Side-chain replacements in a minibinder against a bacterial GIY-YIG nuclease family protein

Target, a GIY-YIG nuclease family protein: MHYEQISSLEEFLSQVEKRLLDPEQRVSVSFPATATAPWDADALAHANTSILKSVSGSANVYAIFTGECGEAERSLRYFGKTTRKLARQRIRNHLFRKSEQTGSKLAEVLAHTTGGGTVEIAWIEVHPESLRNYLEEELIIRHPEADWNRENGRKTNTSSEALGLALEDTAT

Starting binder: QRFTPEQKRRLRALLARDKSLKARYKRLERETNRTSSPEVEDEMMRVNAEIDEVWAEIREVMA

This is the structural model for those sequences.
Amino acid sequence: MHYEQISSLEEFLSQVEKRLLDPEQRVSVSFPATATAPWDADALAHANTSILKSVSGSANVYAIFTGECGEAERSLRYFGKTTRKLARQRIRNHLFRKSEQTGSKLAEVLAHTTGGGTVEIAWIEVHPESLRNYLEEELIIRHPEADWNRENGRKTNTSSEALGLALEDTAT
Amino acid sequence: QRFTPEQKRRLRALLARDKSLKARYKRLERETNRTSSPEVEDEMMRVNAEIDEVWAEIREVMA
């Protein structure tokens, strides 16, 4: 069975794509040195209050971009989805949570920002909200260069793993 | 960093709770992809807040 109005859906996908990839829609994520050495998720969330307020109740599809230190060029890294209600906590957890909540990109963000690179995010509100699932899937298919989508199953040592290893002491 | 036996016991319990909460969060997240349920979203917000509290306690013990 084929959806007879597929051209209208494909046009919508292309409009969402154009908007998510528009350089004017990207917002720089702040990683001040006082919040990254040592890494402090609460301080990072505070430094990015305007982004977190803007996505709250609004964003349900988003994209993450990186840039090299001192360069204007940006590379698409990741497409993500959320419900609008969960967007604030999803974005906060993705970018800032050292304890690596589910679905976090912290390991990738940490590695990149340690090198002096930049992180940017763009988002959109789509209706009905269930279309976020289709849109994310199709955007990932269209953009194999978004290499953080392929790295979801790769884990570095998390804060919980590091602490767990530190607690392995037979002399107790 | 050295920990007392009591600190080690407390940290192990907190890590076990963290692991359980993260597993629950991941299951709820998969459920939100299948349904748009305000009850599931509310539970995910509660679980996320509990994970935050667990890590606040971990940091306090380690301070």

The structures and binding outcomes here are all predictions, with no laboratory measurement behind them.

1. The first mutant carried L15M and E41A. In the starting binder, our initial reference, L15 in helix 1 lay against target S160 and L163. E41 in helix 2 hydrogen-bonded to target T83 and packed against T83, K85 and L86, close to the like-charged E129. The result was a large predicted loss. No reliable binding arrangement emerged, and this mutant alone could not tell us which replacement was responsible.

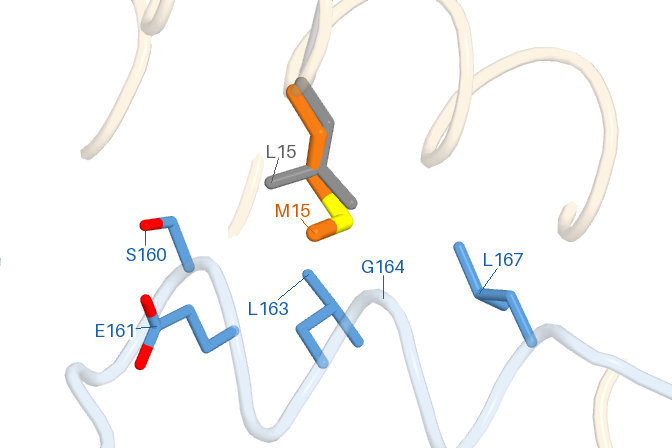
L15M near target S160, L163 and L167, overlaid on the reference pose, with the old side chain gray, the new one orange and target residues blue. Here and below, any dashes link polar atoms that lie close in one sampled model; the text counts only contacts that most of the models share.

2. N48T altered a helix 2 residue that rested on target Q89 and hydrogen-bonded to N93. This mutant ranked lower than the reference. Threonine still touched Q89 and now hydrogen-bonded to it, but the N93 bond disappeared, as did the bond from binder Y25 to Q89. The shorter, branched side chain probably could not reach the partner that asparagine's amide had.

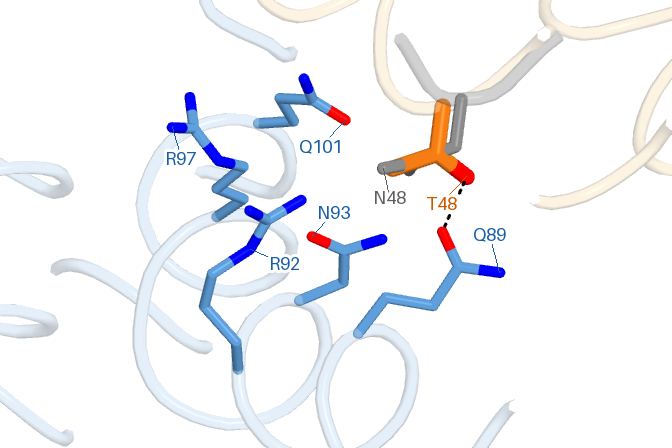
N48T with target Q89, R92, N93 and R97.

3. E41K, on its own, reversed the charge of the glutamate lying against target T83, K85 and L86. It was computed to be strongly unfavorable, and the binder could not be placed with confidence. A positive charge might have seemed suited to the nearby target E129. However, lysine cannot accept a hydrogen bond as glutamate does, and it may also have been repelled by K85.

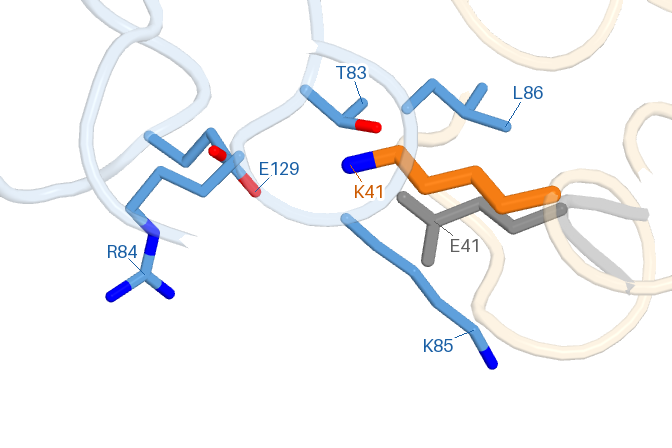
E41K overlaid on the reference pose, near target T83, K85, L86 and E129.

4. Next came L15A with E41R, shortening the leucine beside target S160 and L163 and replacing the hydrogen-bond partner of T83. The pair ranked far worse, with no dependable model of the complex. Arginine plausibly shared lysine's difficulty at position 41, though the effect of L15A could not be separated out.

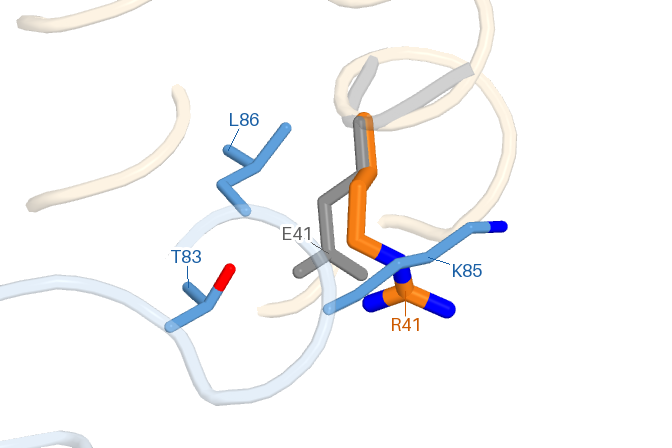
E41R overlaid on the reference pose, beside target T83, K85 and L86.

5. F3Y added a hydroxyl to the ring in the binder's N-terminal loop that leaned on target L167. The ranking was essentially unchanged, and the reference stayed. Tyrosine only grazed L167, while binder Y25 picked up a contact with target Q101. Close packing at this edge of the interface seemed to matter little.

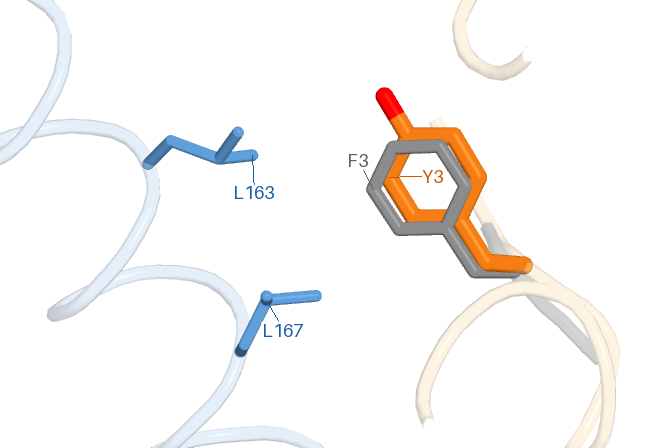
F3Y with target L163 and L167.

6. K22E reversed a charge in helix 1, where lysine hydrogen-bonded to the backbone of target S99 and lay along Q101. The mutant ranked level with the reference and was not retained. Glutamate lost both contacts and merely brushed target E100. Perhaps the lysine's bond was worth little because water competes well for such polar groups.

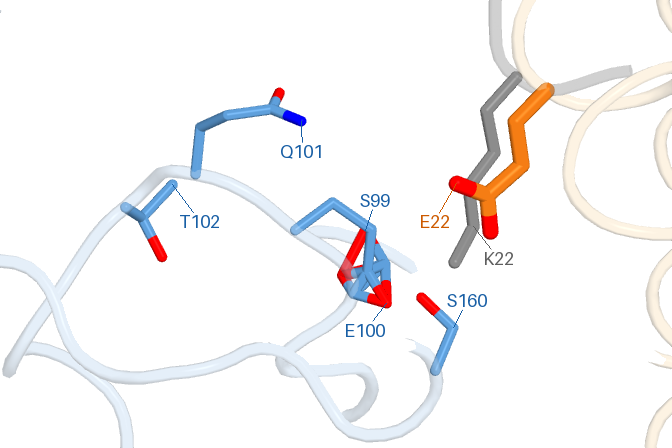
K22E near target S99, E100, Q101 and T102.

7. R59D replaced an arginine late in helix 2 that made only glancing contact with the target's D42. This was predicted to boost binding, and the mutant became the reference. Aspartate had no persistent partner in this model, so direct contacts did not explain the gain. One possibility was that a negative charge better suited the neighborhood of target R97 and K98.

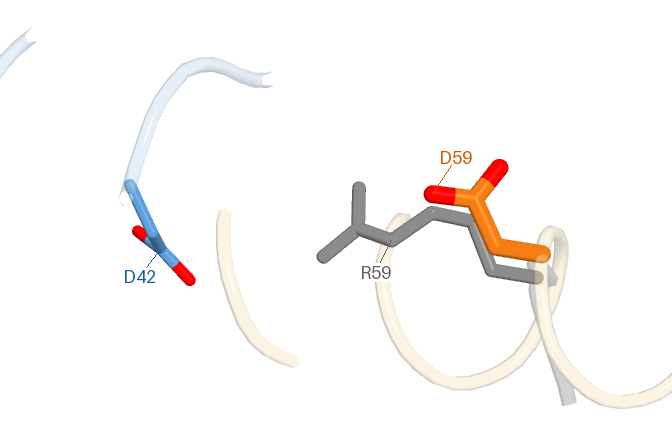
R59D with the target's D42.

8. On the R59D background, K26Y put an aromatic ring in place of a helix 1 lysine that scarcely reached target T102. The prediction was neutral, so lysine stayed. Tyrosine found no lasting contact, suggesting that extra bulk had little to offer here. Elsewhere in this model, binder D59 formed a salt bridge with target K98, lending some support to the charge explanation for R59D.

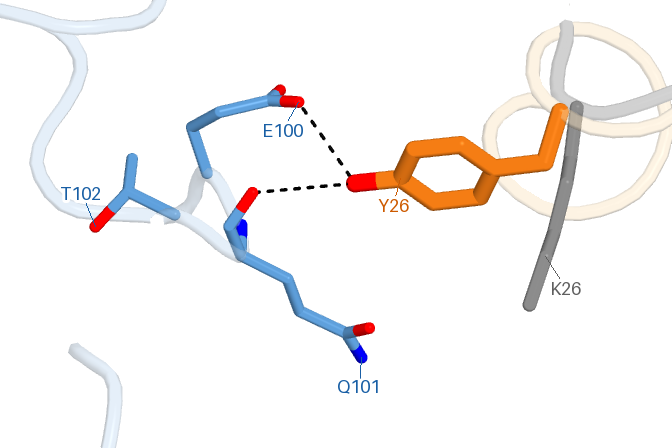
K26Y near target E100, Q101 and T102.

9. E41V and I51Y were combined in helix 2. The glutamate sat against target T83, K85 and L86, while the isoleucine lightly touched R97, E100 and Q101. Together they were predicted to diminish binding sharply, and no trustworthy complex was obtained. Valine offered a nonpolar surface but neither a charge nor a side-chain hydrogen bond, which may have been enough to explain the loss. The contribution of I51Y remained unknown.

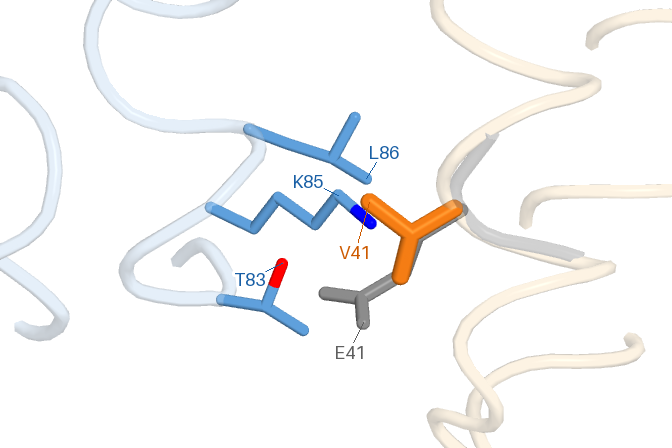
E41V overlaid on the reference pose, beside target T83, K85 and L86.

10. E41A was now made alone, trimming the side chain that bonded to target T83 and packed against K85 and L86 down to a methyl group. It ranked far lower, again without a credible binding arrangement. Since alanine adds neither bulk nor positive charge, the likely problem was the absence of glutamate itself. That could also have accounted for the first mutant's result, whatever L15M did.

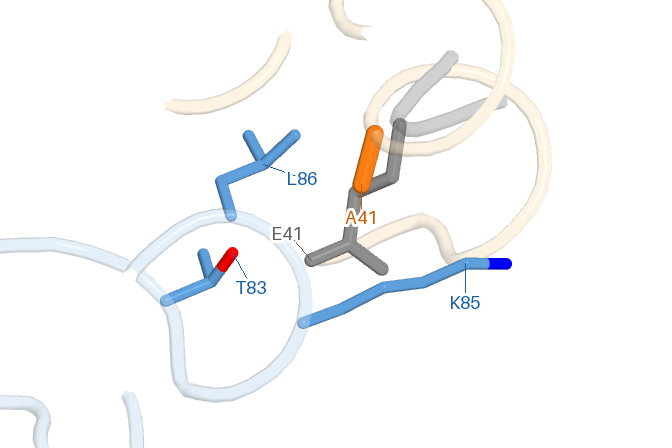
E41A overlaid on the reference pose, beside target T83, K85 and L86.

11. D52A removed the helix 2 carboxylate that formed salt bridges with target R92 and R97. A predicted loss followed. Alanine kept only a faint contact with R97. Binder K22 gained a hydrogen bond to the backbone of target E100, and binder I51 settled against Q101, but these apparently did not make up for leaving two arginines without their acidic partner.

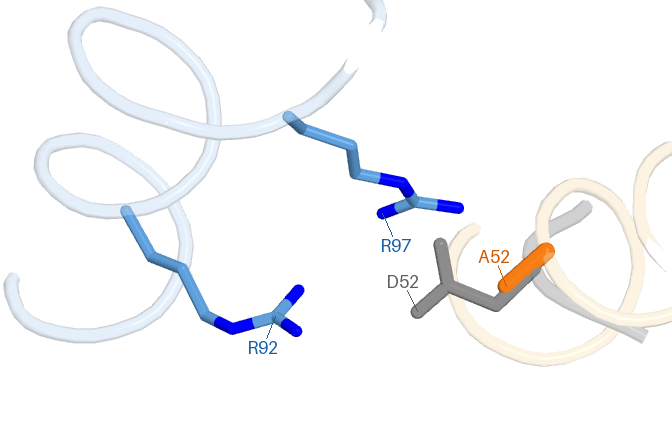
D52A with target R92 and R97.

12. L11R was paired with E41K. In the reference, L11 in helix 1 nestled against target L163 and L167, and E41 held its bond to T83. This mutant ranked much worse, and its position on the target was unresolved. A charged arginine might sit poorly between leucines, but E41K had already produced such a loss alone, so L11R could not be judged.

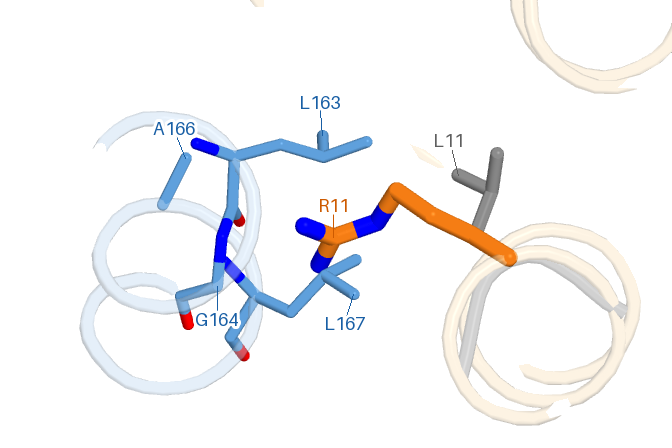
L11R overlaid on the reference pose, near target L163, A166 and L167.

13. T32V exchanged a hydroxyl for a methyl group near the end of helix 1, where the residue's backbone hydrogen-bonded to target R132. It ranked higher and joined R59D in the new reference. The backbone bond survived, and binder I51 now packed against target R97. Valine has nearly the shape of threonine, and its less polar surface may have suited the site, although no new contact of its own appeared in this model.

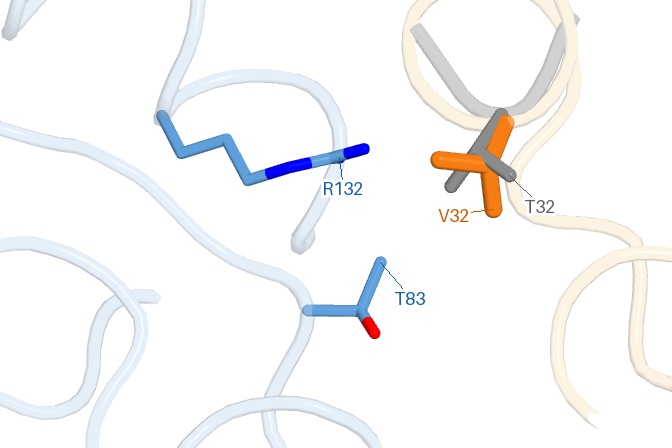
T32V with target T83 and R132.

14. E50Q neutralized a helix 2 glutamate that had no consistent contact with the target. The ranking hardly moved, and the replacement was left behind. Glutamine likewise found no partner, and binder I51 lost its packing against target R97. The charge at position 50 seemed unimportant, and the I51 contact looked dispensable too.

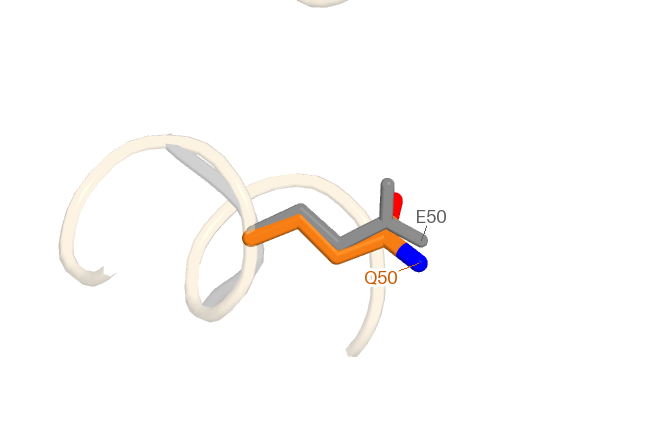
E50Q, with no target residue near enough to be drawn.

15. L15K and K26G came together in helix 1. L15 lay against target S160 and L163, and K26, in the current reference, rested on T102. The combination was computed to be favorable and became the reference. K15 packed against L163 and L167, presumably through the hydrocarbon part of its side chain, while G26 made no stable contact. Binder V32 gained packing with target L86, and binder W55 with K98. Meanwhile, binder F3 and K8 lost their packing with L167, and R12 lost its bond to that residue's backbone. The binder may have settled slightly differently, but neither replacement could take the credit individually.

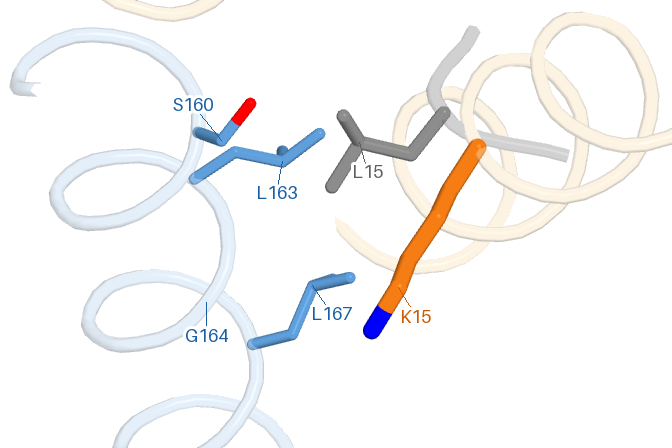
L15K near target S160, L163 and L167.

16. R12H and K15I changed two helix 1 residues, an arginine that just skimmed target L167 and the lysine lying across L163 and L167. Neither a gain nor a loss was predicted, and the reference stood. H12 packed against L167, and I15 against S160 and L163. Binder F3 returned to L167, while binder K8 and D18 gained hydrogen bonds to target T170 and S160, respectively. The added contacts brought no advantage, suggesting that this region accepted several arrangements, unless the two replacements offset each other.

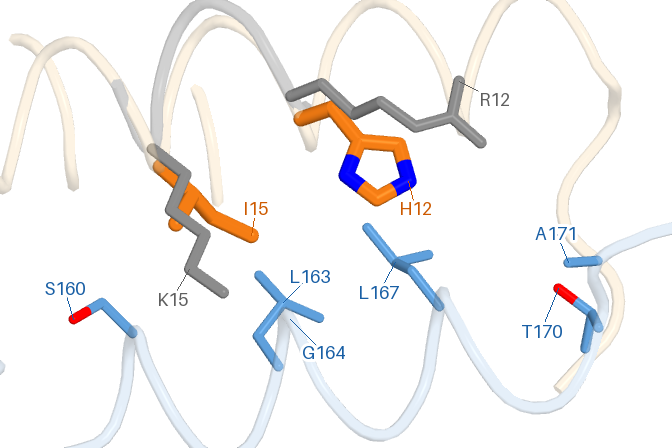
R12H and K15I near target S160, L163, L167 and T170.

The best design overall was mutant 15, carrying L15K, K26G, T32V and R59D. It ranked far higher than the starting binder, and its interface was predicted with confidence.

Final binder: QRFTPEQKRRLRALKARDKSLKARYGRLEREVNRTSSPEVEDEMMRVNAEIDEVWAEIDEVMA

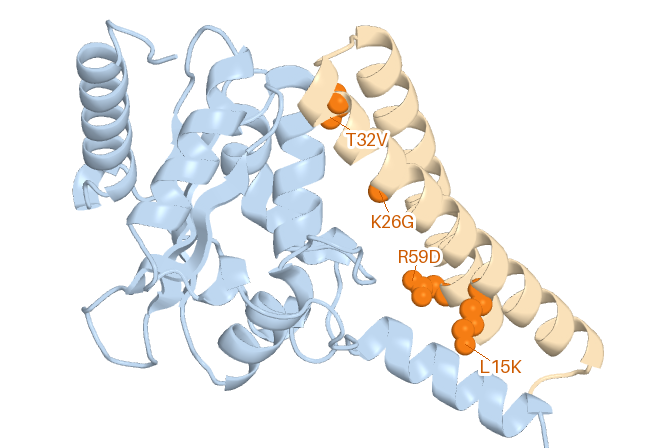
The whole final complex, with the target pale blue, the binder pale orange and the side chains that differ from the start as orange spheres.

So what did this target want? Above all, the predictions favored glutamate at binder position 41, hydrogen-bonded to target T83 and lying against K85 and L86, despite the nearby E129. Every mutant with alanine, valine, lysine or arginine there suffered a large predicted loss. They also favored aspartate at 52, pairing with target R92 and R97, and asparagine at 48, reaching N93. Aspartate was preferred to arginine at 59, where it bridged to target K98 in the final model, and valine to threonine at 32, where it met L86.

Other contacts were modelled but never tested. Binder E29 and D42 paired with target R90 and K85, and binder Y25 bonded to Q89. Binder M44 and M45 covered target L86, while binder W55, I58 and M62 gathered around L163.

Positions 3, 22, 26 and 50 tolerated the single replacements tried, and lysine at 15 was favored only as a pair with glycine at 26. The predictions thus favored acidic side chains facing the target's lysines and arginines, with nonpolar surfaces over its leucines. They argued against removing the acids at 41 and 52, shortening the amide at 48, or assuming that more contacts would mean a better design.